The target is F0F1 ATP synthase subunit epsilon from an Alphaproteobacteria bacterium.

Target sequence: MTKLQFELVSPEGSVLSAQVDSVRVPSSEGEFGALARHSPLMAIIATARDADSPVILEVSNDGTISQYQIEGGFVDVTPLSVSVLATQITKL

Starting minibinder sequence: MEEILEEFKEVLREMKENKNDGPATFVKMKSKLVSIFSRLVRNKKPSNHPYKVPVSEKNVKKLMEELEKIVEKIIEVLERKLEEEQ

Modelled complex:
């Protein structure tokens, strides 16, 4: 199974840099899953409409799901990597 | 980090100067932001593949405004971080 390089970054620094199985990205155009071999894509991260609808990024690795609440940013996807820059990141 | 902050500020100025431009300007600004972002993560530049999601004129102004807000917030966080290190 091909892993993909995932970078989760805030302006303050890197929060996570790891090889993972997949990432579910909450883009402004809808939520999508990124796996290895995903077509190149740039997207804007969704903005929460209120406190009851947080924007959640999910990372799946070896059967383990990690969740991060994120605020505003953008994502760059390539066939082997996903990089997310968000203005605020909180691991749940 | 001071270099990265200045680059984000330059893009924000350019976005404000070109706020009435069409979809091509939005794509250009987004590409510049991704380039700056790529240096933060030590990865190579985004793919050269030219595939882009189509963007209508109705959406471009709204998307550009959302992007400006994101950049302004990034700048604010970077400035705060620099002040805390003093």
């Amino acid at each position: 199974m091909t892993k993909l390089q995932f970078e989760l970054v805030s302006p303050e620094g890197s929060v996570l840099s790891a090889q993972v199985d997949s990432v579910r990205v909450p883009s402004s155009e809808g939520e999508f899953g990124a796996l290895a071999r995903h077509s190149p894509l740039m997207a804007i991260i969704a903005t929460a409409r209120d406190a009851d609808s947080p924007v959640i990024l999910e990372v799946s690795n070896d059967g383990t799901i990690s969740q991060y609440q994120i605020e505003g940013g953008f994502v760059d996807v390539t066939p082997l990597s996903v990089s997310v820059l968000a203005t605020q990141i909180t691991k749940l | 980090m001071e270099e990265i902050l200045e680059e984000f500020k330059e893009v924000l100025r350019e976005m404000k100067e070109n706020k009435n431009d069409g979809p091509a300007t939005f794509v250009k600004m987004k590409s510049k932001l991704v380039s700056i972002f790529s240096r933060l993560v030590r990865n190579k530049k985004p793919s050269n593949h030219p595939y882009k999601v189509p963007v209508s004129e109705k959406n471009v102004k709204k998307l550009m405004e959302e992007l400006e807000k994101i950049v302004e917030k990034i700048i604010e966080v970077l400035e705060r971080k620099l002040e805390e290190e003093q």

All structures and binding effects described here are computational predictions, with no experimental measurement behind them.

## Step 1: F26M/K30Y/I70L

The binder mutations F26M/K30Y/I70L performed about as well as the starting design in silico and were not kept. In the binder's second helix, K30 had hydrogen-bonded to the backbone of target M42. Tyrosine gave up that bond but lay across target M42, F74 and D76. Binder residue 26 traded target I44 for M42, and L70 in the third helix added a contact with target F74. With other contacts lost nearby, the gains and losses may have cancelled.

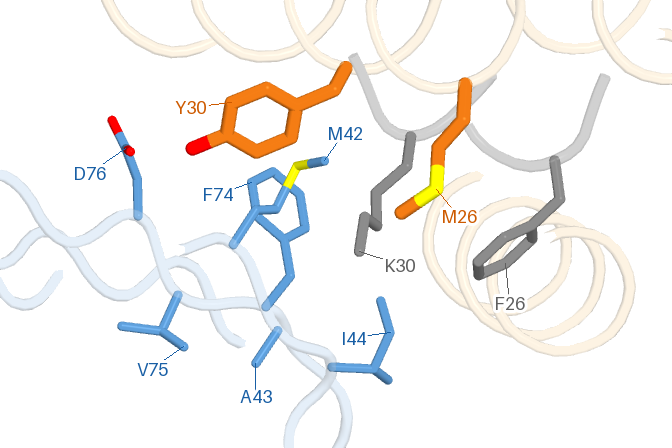
K30Y and F26M near target M42, I44, F74 and D76, with old side chains in gray, new ones in orange and target residues in blue. In every panel, a dashed line is a polar contact in that particular model; some don't hold up in repeat predictions, and the text doesn't count them.

## Step 2: F26Y/S47A

F26Y/S47A left performance in silico essentially unchanged, so the starting design stayed. Binder Y26 still rested on target I44, and its hydroxyl formed a hydrogen bond to target E29. Alanine at binder loop position 47 removed a marginal contact with target T78. The new hydrogen bond brought no evident benefit, perhaps because water serves an exposed glutamate just as well.

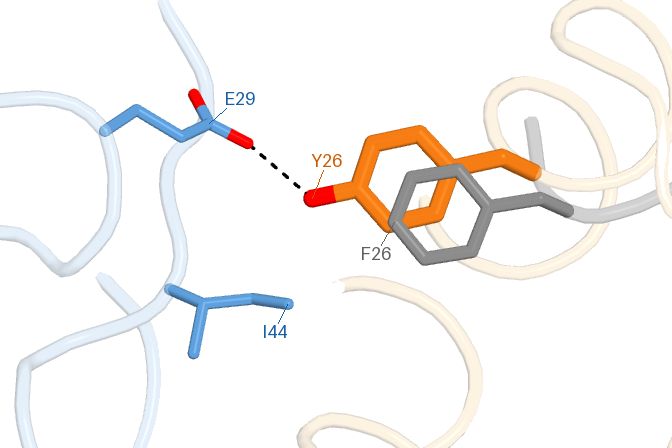
F26Y beside target E29 and I44.

## Step 3: F37T

The single mutation F37T, in the second helix, matched the starting design in silico and was set aside. Threonine touched the same target residues as phenylalanine, V9 and L85. That a much smaller side chain could stand in suggested that the aromatic ring was contributing little on these target strands.

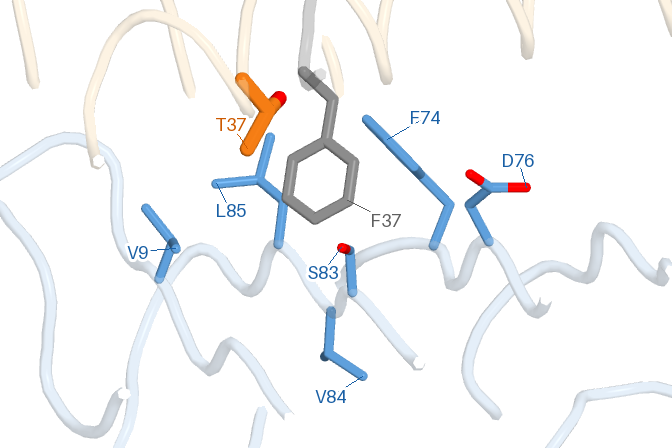
F37T with target V9, F74, S83 and L85.

## Step 4: F37L

F37L outperformed the starting design in silico and became the best design so far. Where phenylalanine had lain against target V9 and L85, leucine settled among F74, S83 and L85. Binder F8 and L40 also gained contact with target L85. As the only mutation, leucine earned the credit. Its shape probably suited this largely nonpolar patch better than either a rigid ring or a short, partly polar threonine.

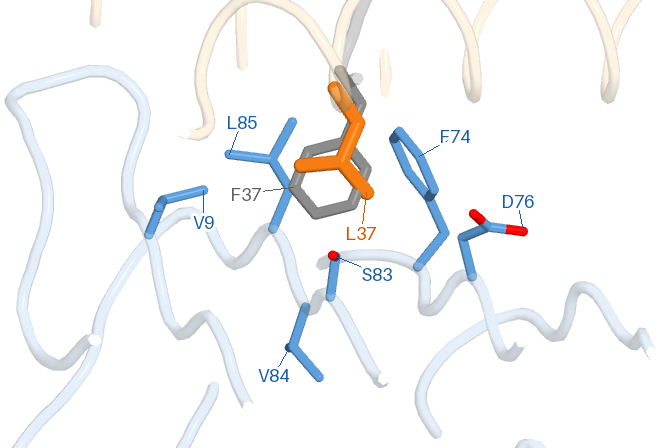
F37L among target V9, F74, S83 and L85.

## Step 5: L33Y/K81R

With L33Y/K81R, the design underperformed the best design so far by a wide margin in silico, and the pair was discarded. Binder L33 had packed against target F74, while K81 in the third helix had hydrogen-bonded to the backbone of target E12. The variant could not be placed reliably on the target, so its contacts offered no explanation. Crowding by tyrosine beside F74 was plausible, but the arginine could not be ruled out.

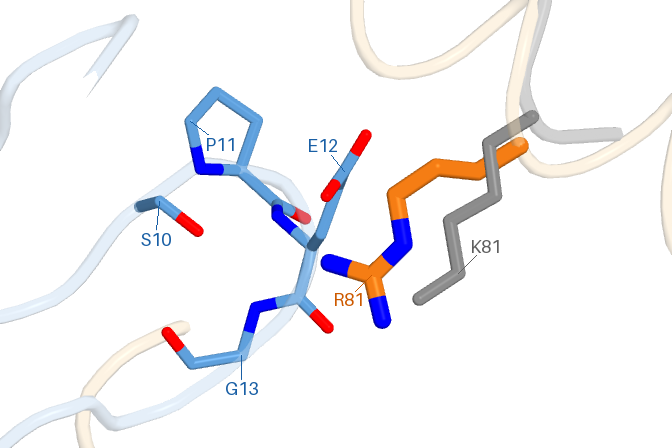
K81R near target P11 and E12, with the variant laid onto the earlier design's pose.

## Step 6: M1L/L33A

M1L/L33A underperformed in silico and was also dropped. The binder's M1 had only grazed target P11, and alanine removed most of the side chain with which L33 met target F74. Again the binding arrangement was too uncertain to interpret. Together with the previous step, this hinted that position 33 needed a medium-sized side chain, although neither mutation there was tested alone.

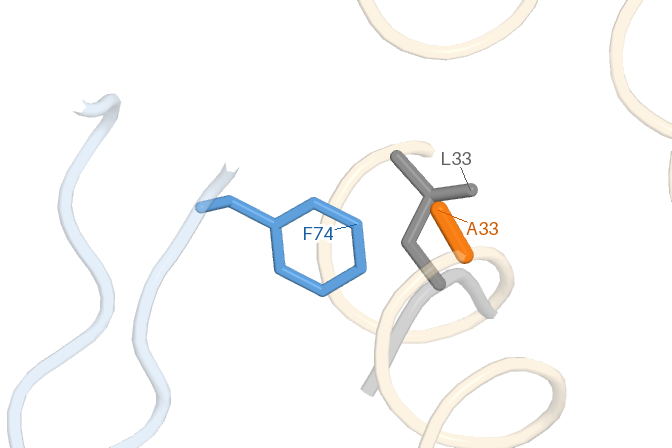
L33A opposite target F74, with the variant laid onto the earlier design's pose.

## Step 7: K30M/L63S

K30M/L63S outperformed the best design so far in silico, and both mutations were carried forward. Binder M30 gave up the lysine's hydrogen bond and packed against target M42 and A43. In the third helix, L63 had touched target E29 and I44, whereas serine only brushed I44. Meanwhile, the backbone of binder K52 formed hydrogen bonds with the backbone of target P40 and M42.

A flexible, uncharged side chain may have suited this nonpolar stretch and let the binder's loop close in. Either mutation could have been responsible.

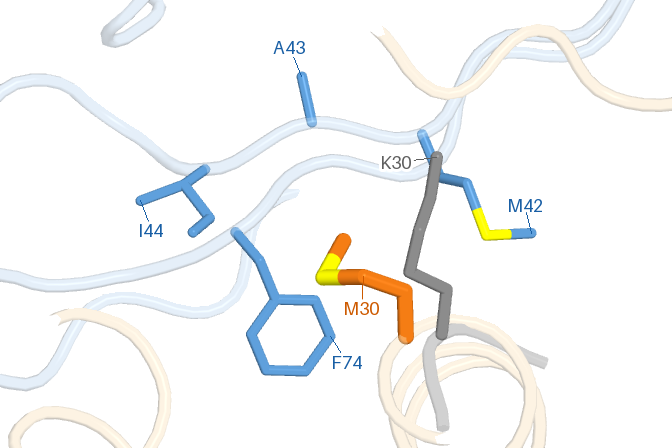
K30M against target M42, A43 and I44.

## Step 8: P50K/K52R

The loop mutations P50K/K52R outperformed the best design so far in silico and were retained. Binder R52 preserved the backbone bonds to target P40 and M42 and added packing against L41. K50, like the proline before it, hardly touched target P40. Elsewhere, binder H49 reached target T78 and P79, and binder N59 hydrogen-bonded to target E29. Removing proline's constraint may have helped the loop settle, though its effect could not be separated from the arginine's.

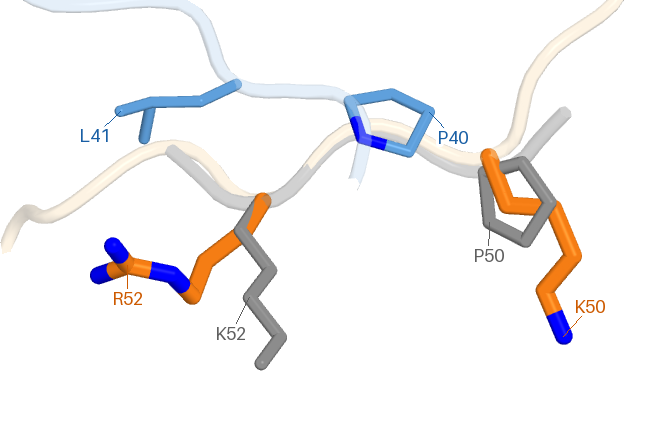
K52R and P50K beside target P40 and L41.

## Step 9: L37F/Y51P/I74H

L37F/Y51P/I74H underperformed severely in silico, and none of the three was kept. Restoring phenylalanine at binder position 37 lost the contact with target S83. Binder Y51 had packed against target P40, L41, M42 and D76 and hydrogen-bonded to D76, but proline no longer reached the aspartate. In the third helix, polar H74 left target L85 for A86 and T87.

Step 4 had already favored leucine over phenylalanine. The missing tyrosine bond and the poorer cover of target L85 may have deepened the loss.

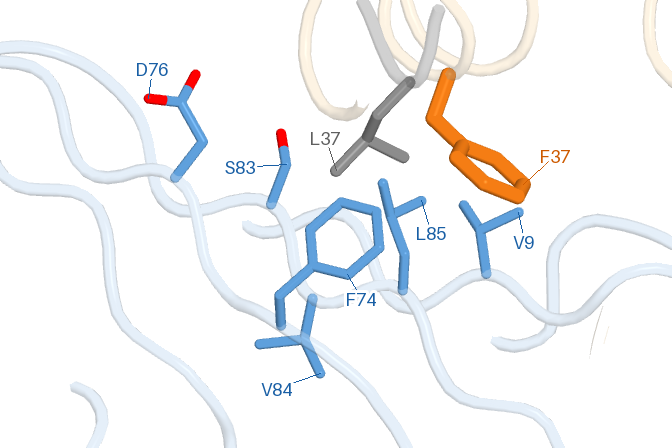
L37F with target F74, S83 and L85.

## Step 10: P54L

On its own, P54L performed on a par with the best design so far in silico and was not adopted. Proline in the binder's loop had touched target E29, L41 and A43. Leucine exchanged L41 for F32 and formed a backbone hydrogen bond with target M42, plausibly through the amide hydrogen that proline lacks. The contacts did not explain why this brought no net gain.

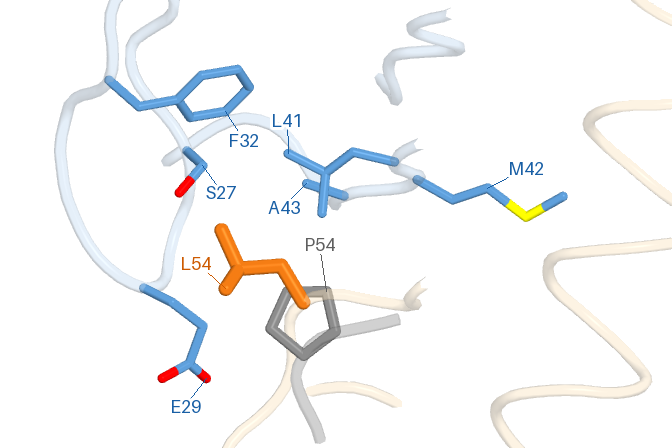
P54L near target E29, F32, L41, M42 and A43.

## Step 11: H49Y/P54L/S56K

The combination H49Y/P54L/S56K outperformed the best design so far in silico and replaced it. Binder Y49 met the same target residues as histidine, P40, T78 and P79, with a larger ring. L54 again bonded to the backbone of target M42, this time touching both F32 and L41. Binder S56 had made no lasting contact, but K56 lay against target E29 and formed a backbone hydrogen bond to it.

Lysine's charge would complement that glutamate. Since P54L alone had been neutral, the gain probably needed at least one of its companions.

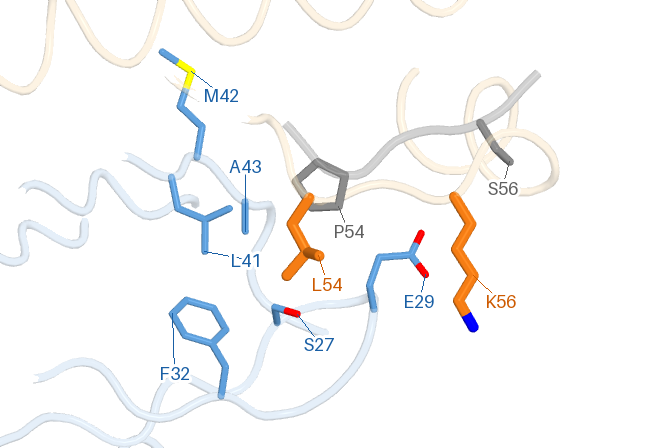
P54L and S56K near target E29, F32, L41 and M42.

## Step 12: L33M/R42E

L33M/R42E made no appreciable difference in silico and was left behind. Binder M33 kept the contact with target F74, consistent with a need for a medium-sized nonpolar residue. Binder R42 had formed a salt bridge with target D76 and hydrogen bonds to S81 and S83. Glutamate, which D76 would repel, lay instead against target S14 and S17. New hydrogen bonds from binder N43 to target E7 and S17 may have made up for the lost bridge.

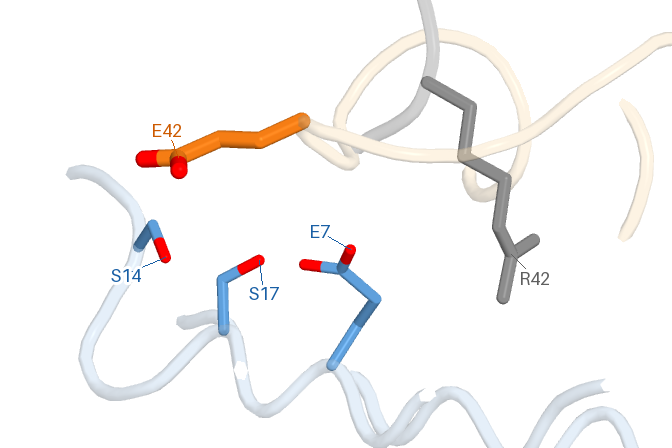
R42E near target E7, S14 and S17, with the old binder laid onto the new pose.

## Step 13: L33Q/L54D/I70L

In silico, L33Q/L54D/I70L underperformed the best design so far by a large margin and was rejected. Binder Q33 still touched target F74, but set a polar amide against its ring. Binder D54 kept its backbone bond and gained a hydrogen bond to target S27, yet lost F32 and placed a negative charge beside target E29. Binder L70 again reached target F74, as in the neutral first step. The polar substitutions were thus the likelier causes, though neither was isolated.

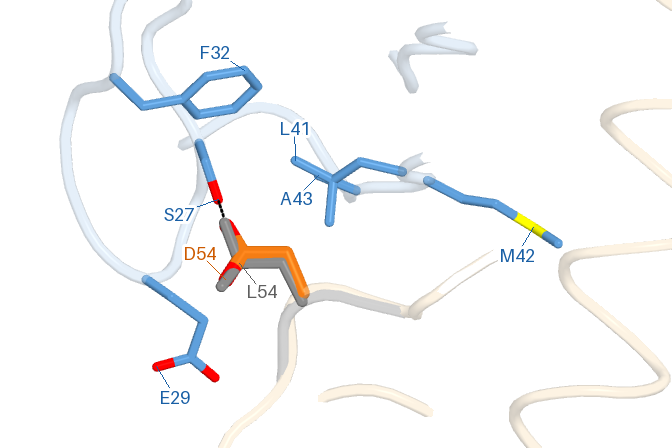
L54D among target S27, E29, F32 and L41.

## Step 14: V34S/S38K/N59H

V34S/S38K/N59H outperformed the best design so far in silico, and all three mutations were kept. In the second helix, S34 gave up valine's contact with target F74 and hydrogen-bonded to target D76. One turn along, binder S38 had scarcely reached D76, whereas K38 formed a salt bridge with it and a hydrogen bond to target S81. Binder H59 preserved asparagine's hydrogen bond to target E29.

Binder R42 now lay by target E7 and S14, and binder L37 added target V84. Supplying D76 with a donor and a positive charge from the helix was a plausible source of the gain.

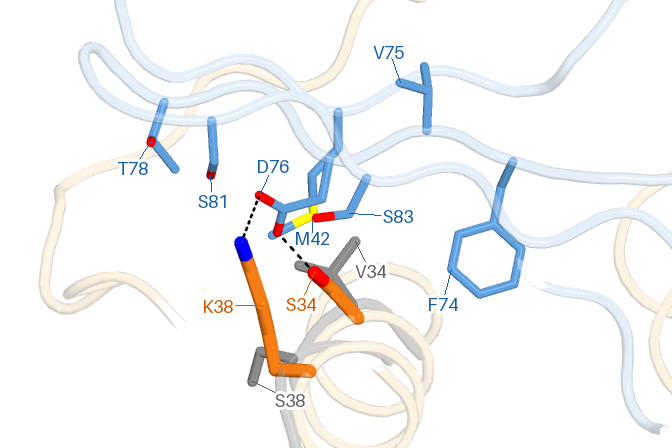
V34S and S38K around target F74, D76 and S81.

## Step 15: V41I/L78M

Both conservative mutations in V41I/L78M were discarded after the variant underperformed in silico. Binder I41, in the loop after the second helix, still touched target E7, and M78 in the third helix still touched target P11. The losses lay elsewhere: binder L37 left target V84, and binder K38 lost its packing on target D76 and its hydrogen bond to S81. The larger isoleucine may have nudged the end of the second helix.

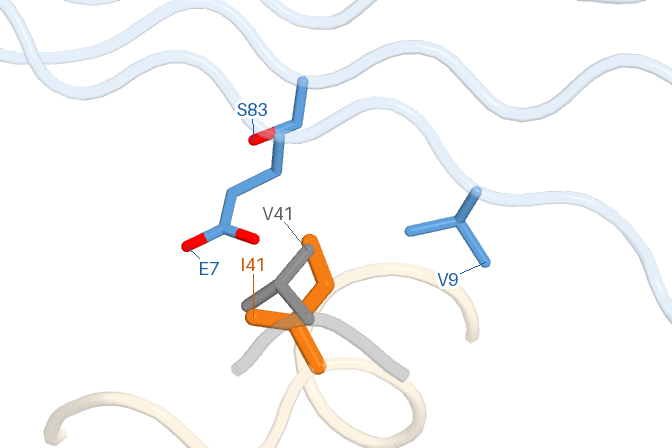
V41I beside target E7, V9 and S83.

## Step 16: M30I/Y49V

M30I/Y49V underperformed the best design so far in silico and went no further. Binder I30 retained target M42 and A43 but missed I44, which methionine had by then reached. Binder V49 kept target P40 while losing T78 and P79, and binder R42 lost contacts with target E7, S14 and S17. Both new side chains were shorter and beta-branched, so lost reach was a reasonable explanation at either position.

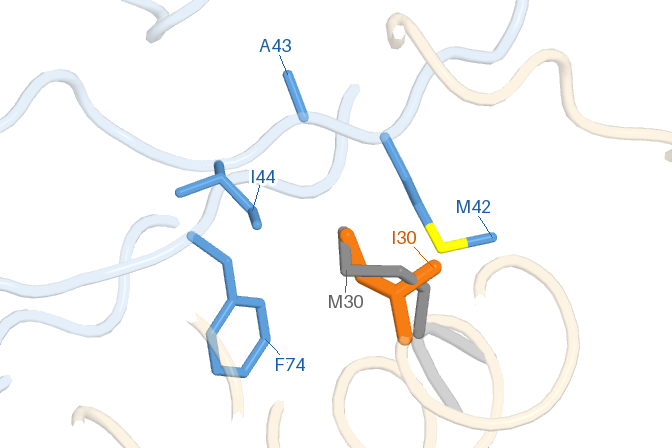
M30I facing target M42, A43 and I44.

## Step 17: P23M/K73R

P23M/K73R was level with the best design so far in silico and was not taken up. Binder position 23, in the second helix, made no persistent target contact with either residue. In the third helix, R73 rested on target T87 just as lysine had, preserving both the charge and the contact.

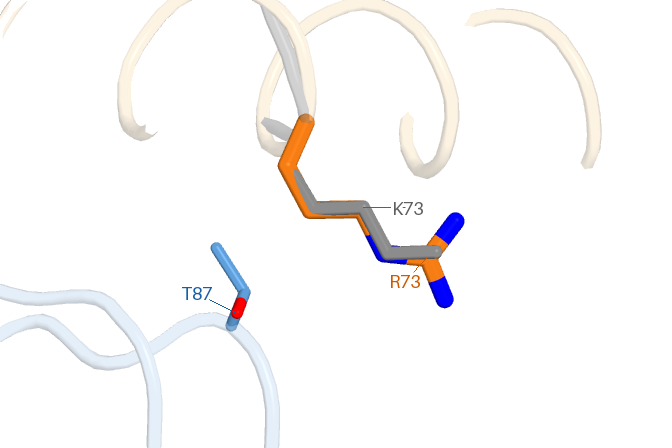
K73R next to target T87.

## Step 18: S31I/V41I/V53F

S31I/V41I/V53F underperformed in silico, leaving the best design so far in place. Binder I31, like serine, barely reached target M42, while F53 turned valine's glancing contact with M42 into closer packing. Binder I41 stayed on target E7. As in step 15, binder L37 lost target V84, and binder K38 lost its packing on target D76 and its bond to S81. The repeated pattern pointed to the shared V41I, although it was never tested alone.

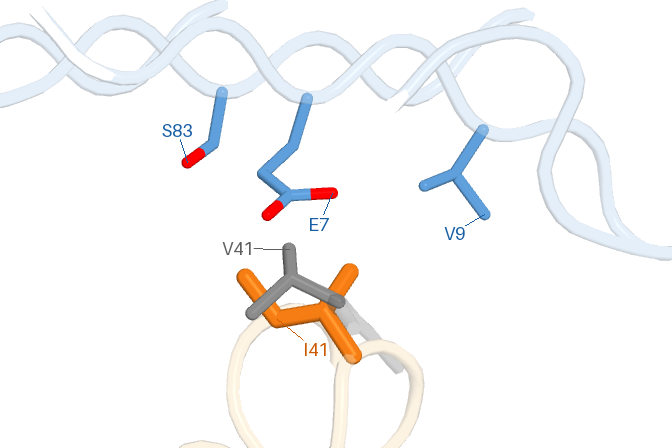
V41I with target E7, V9 and S83.

## The final design

The design from step 14 was the best overall. It far outperformed the start in silico, with a confidently predicted interface, and carried K30M/V34S/F37L/S38K/H49Y/P50K/K52R/P54L/S56K/N59H/L63S.

Final sequence: MEEILEEFKEVLREMKENKNDGPATFVKMMSKLSSILKRLVRNKKPSNYKYRVLVKEKHVKKSMEELEKIVEKIIEVLERKLEEEQ

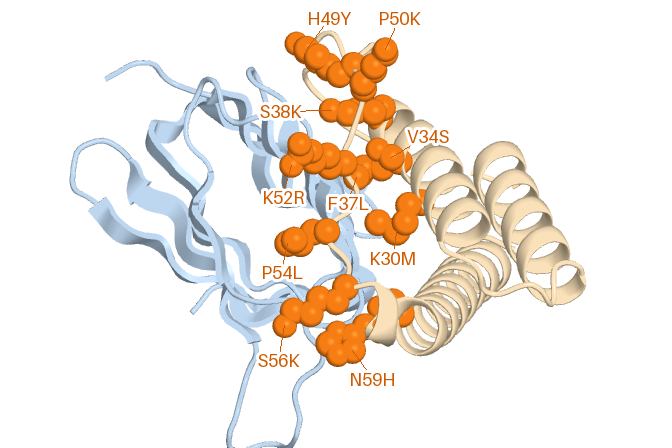
The final complex, with the target in pale blue, the binder in pale orange and side chains that differ from the start as orange spheres.

## What the target wants from a binder

The predictions favored medium-sized nonpolar side chains on the target's hydrophobic strands: methionine at binder position 30 over target M42 to I44, leucine or methionine at 33 against target F74, and leucine at 37 beside target L85. Only the last was established by a single mutation. Binder I70, I74, V77 and L78 extended the packing over target G72, G73, L85 and P11.

The target's acidic residues were best met by donors and positive charge, with binder S34, K38 and Y51 around D76, and binder K56 and H59 at E29. In the binder's loop, the favored design had an aromatic residue at 49 against target P79, and backbone pairing from R52 and L54 to target P40 and M42.

The predictions disfavored phenylalanine at binder position 37. Less certainly, since these came in combinations, they argued against tiny, bulky aromatic or polar residues at 33, isoleucine at 41, shorter side chains at 30 and 49, proline at 51, aspartate at 54 and histidine at 74.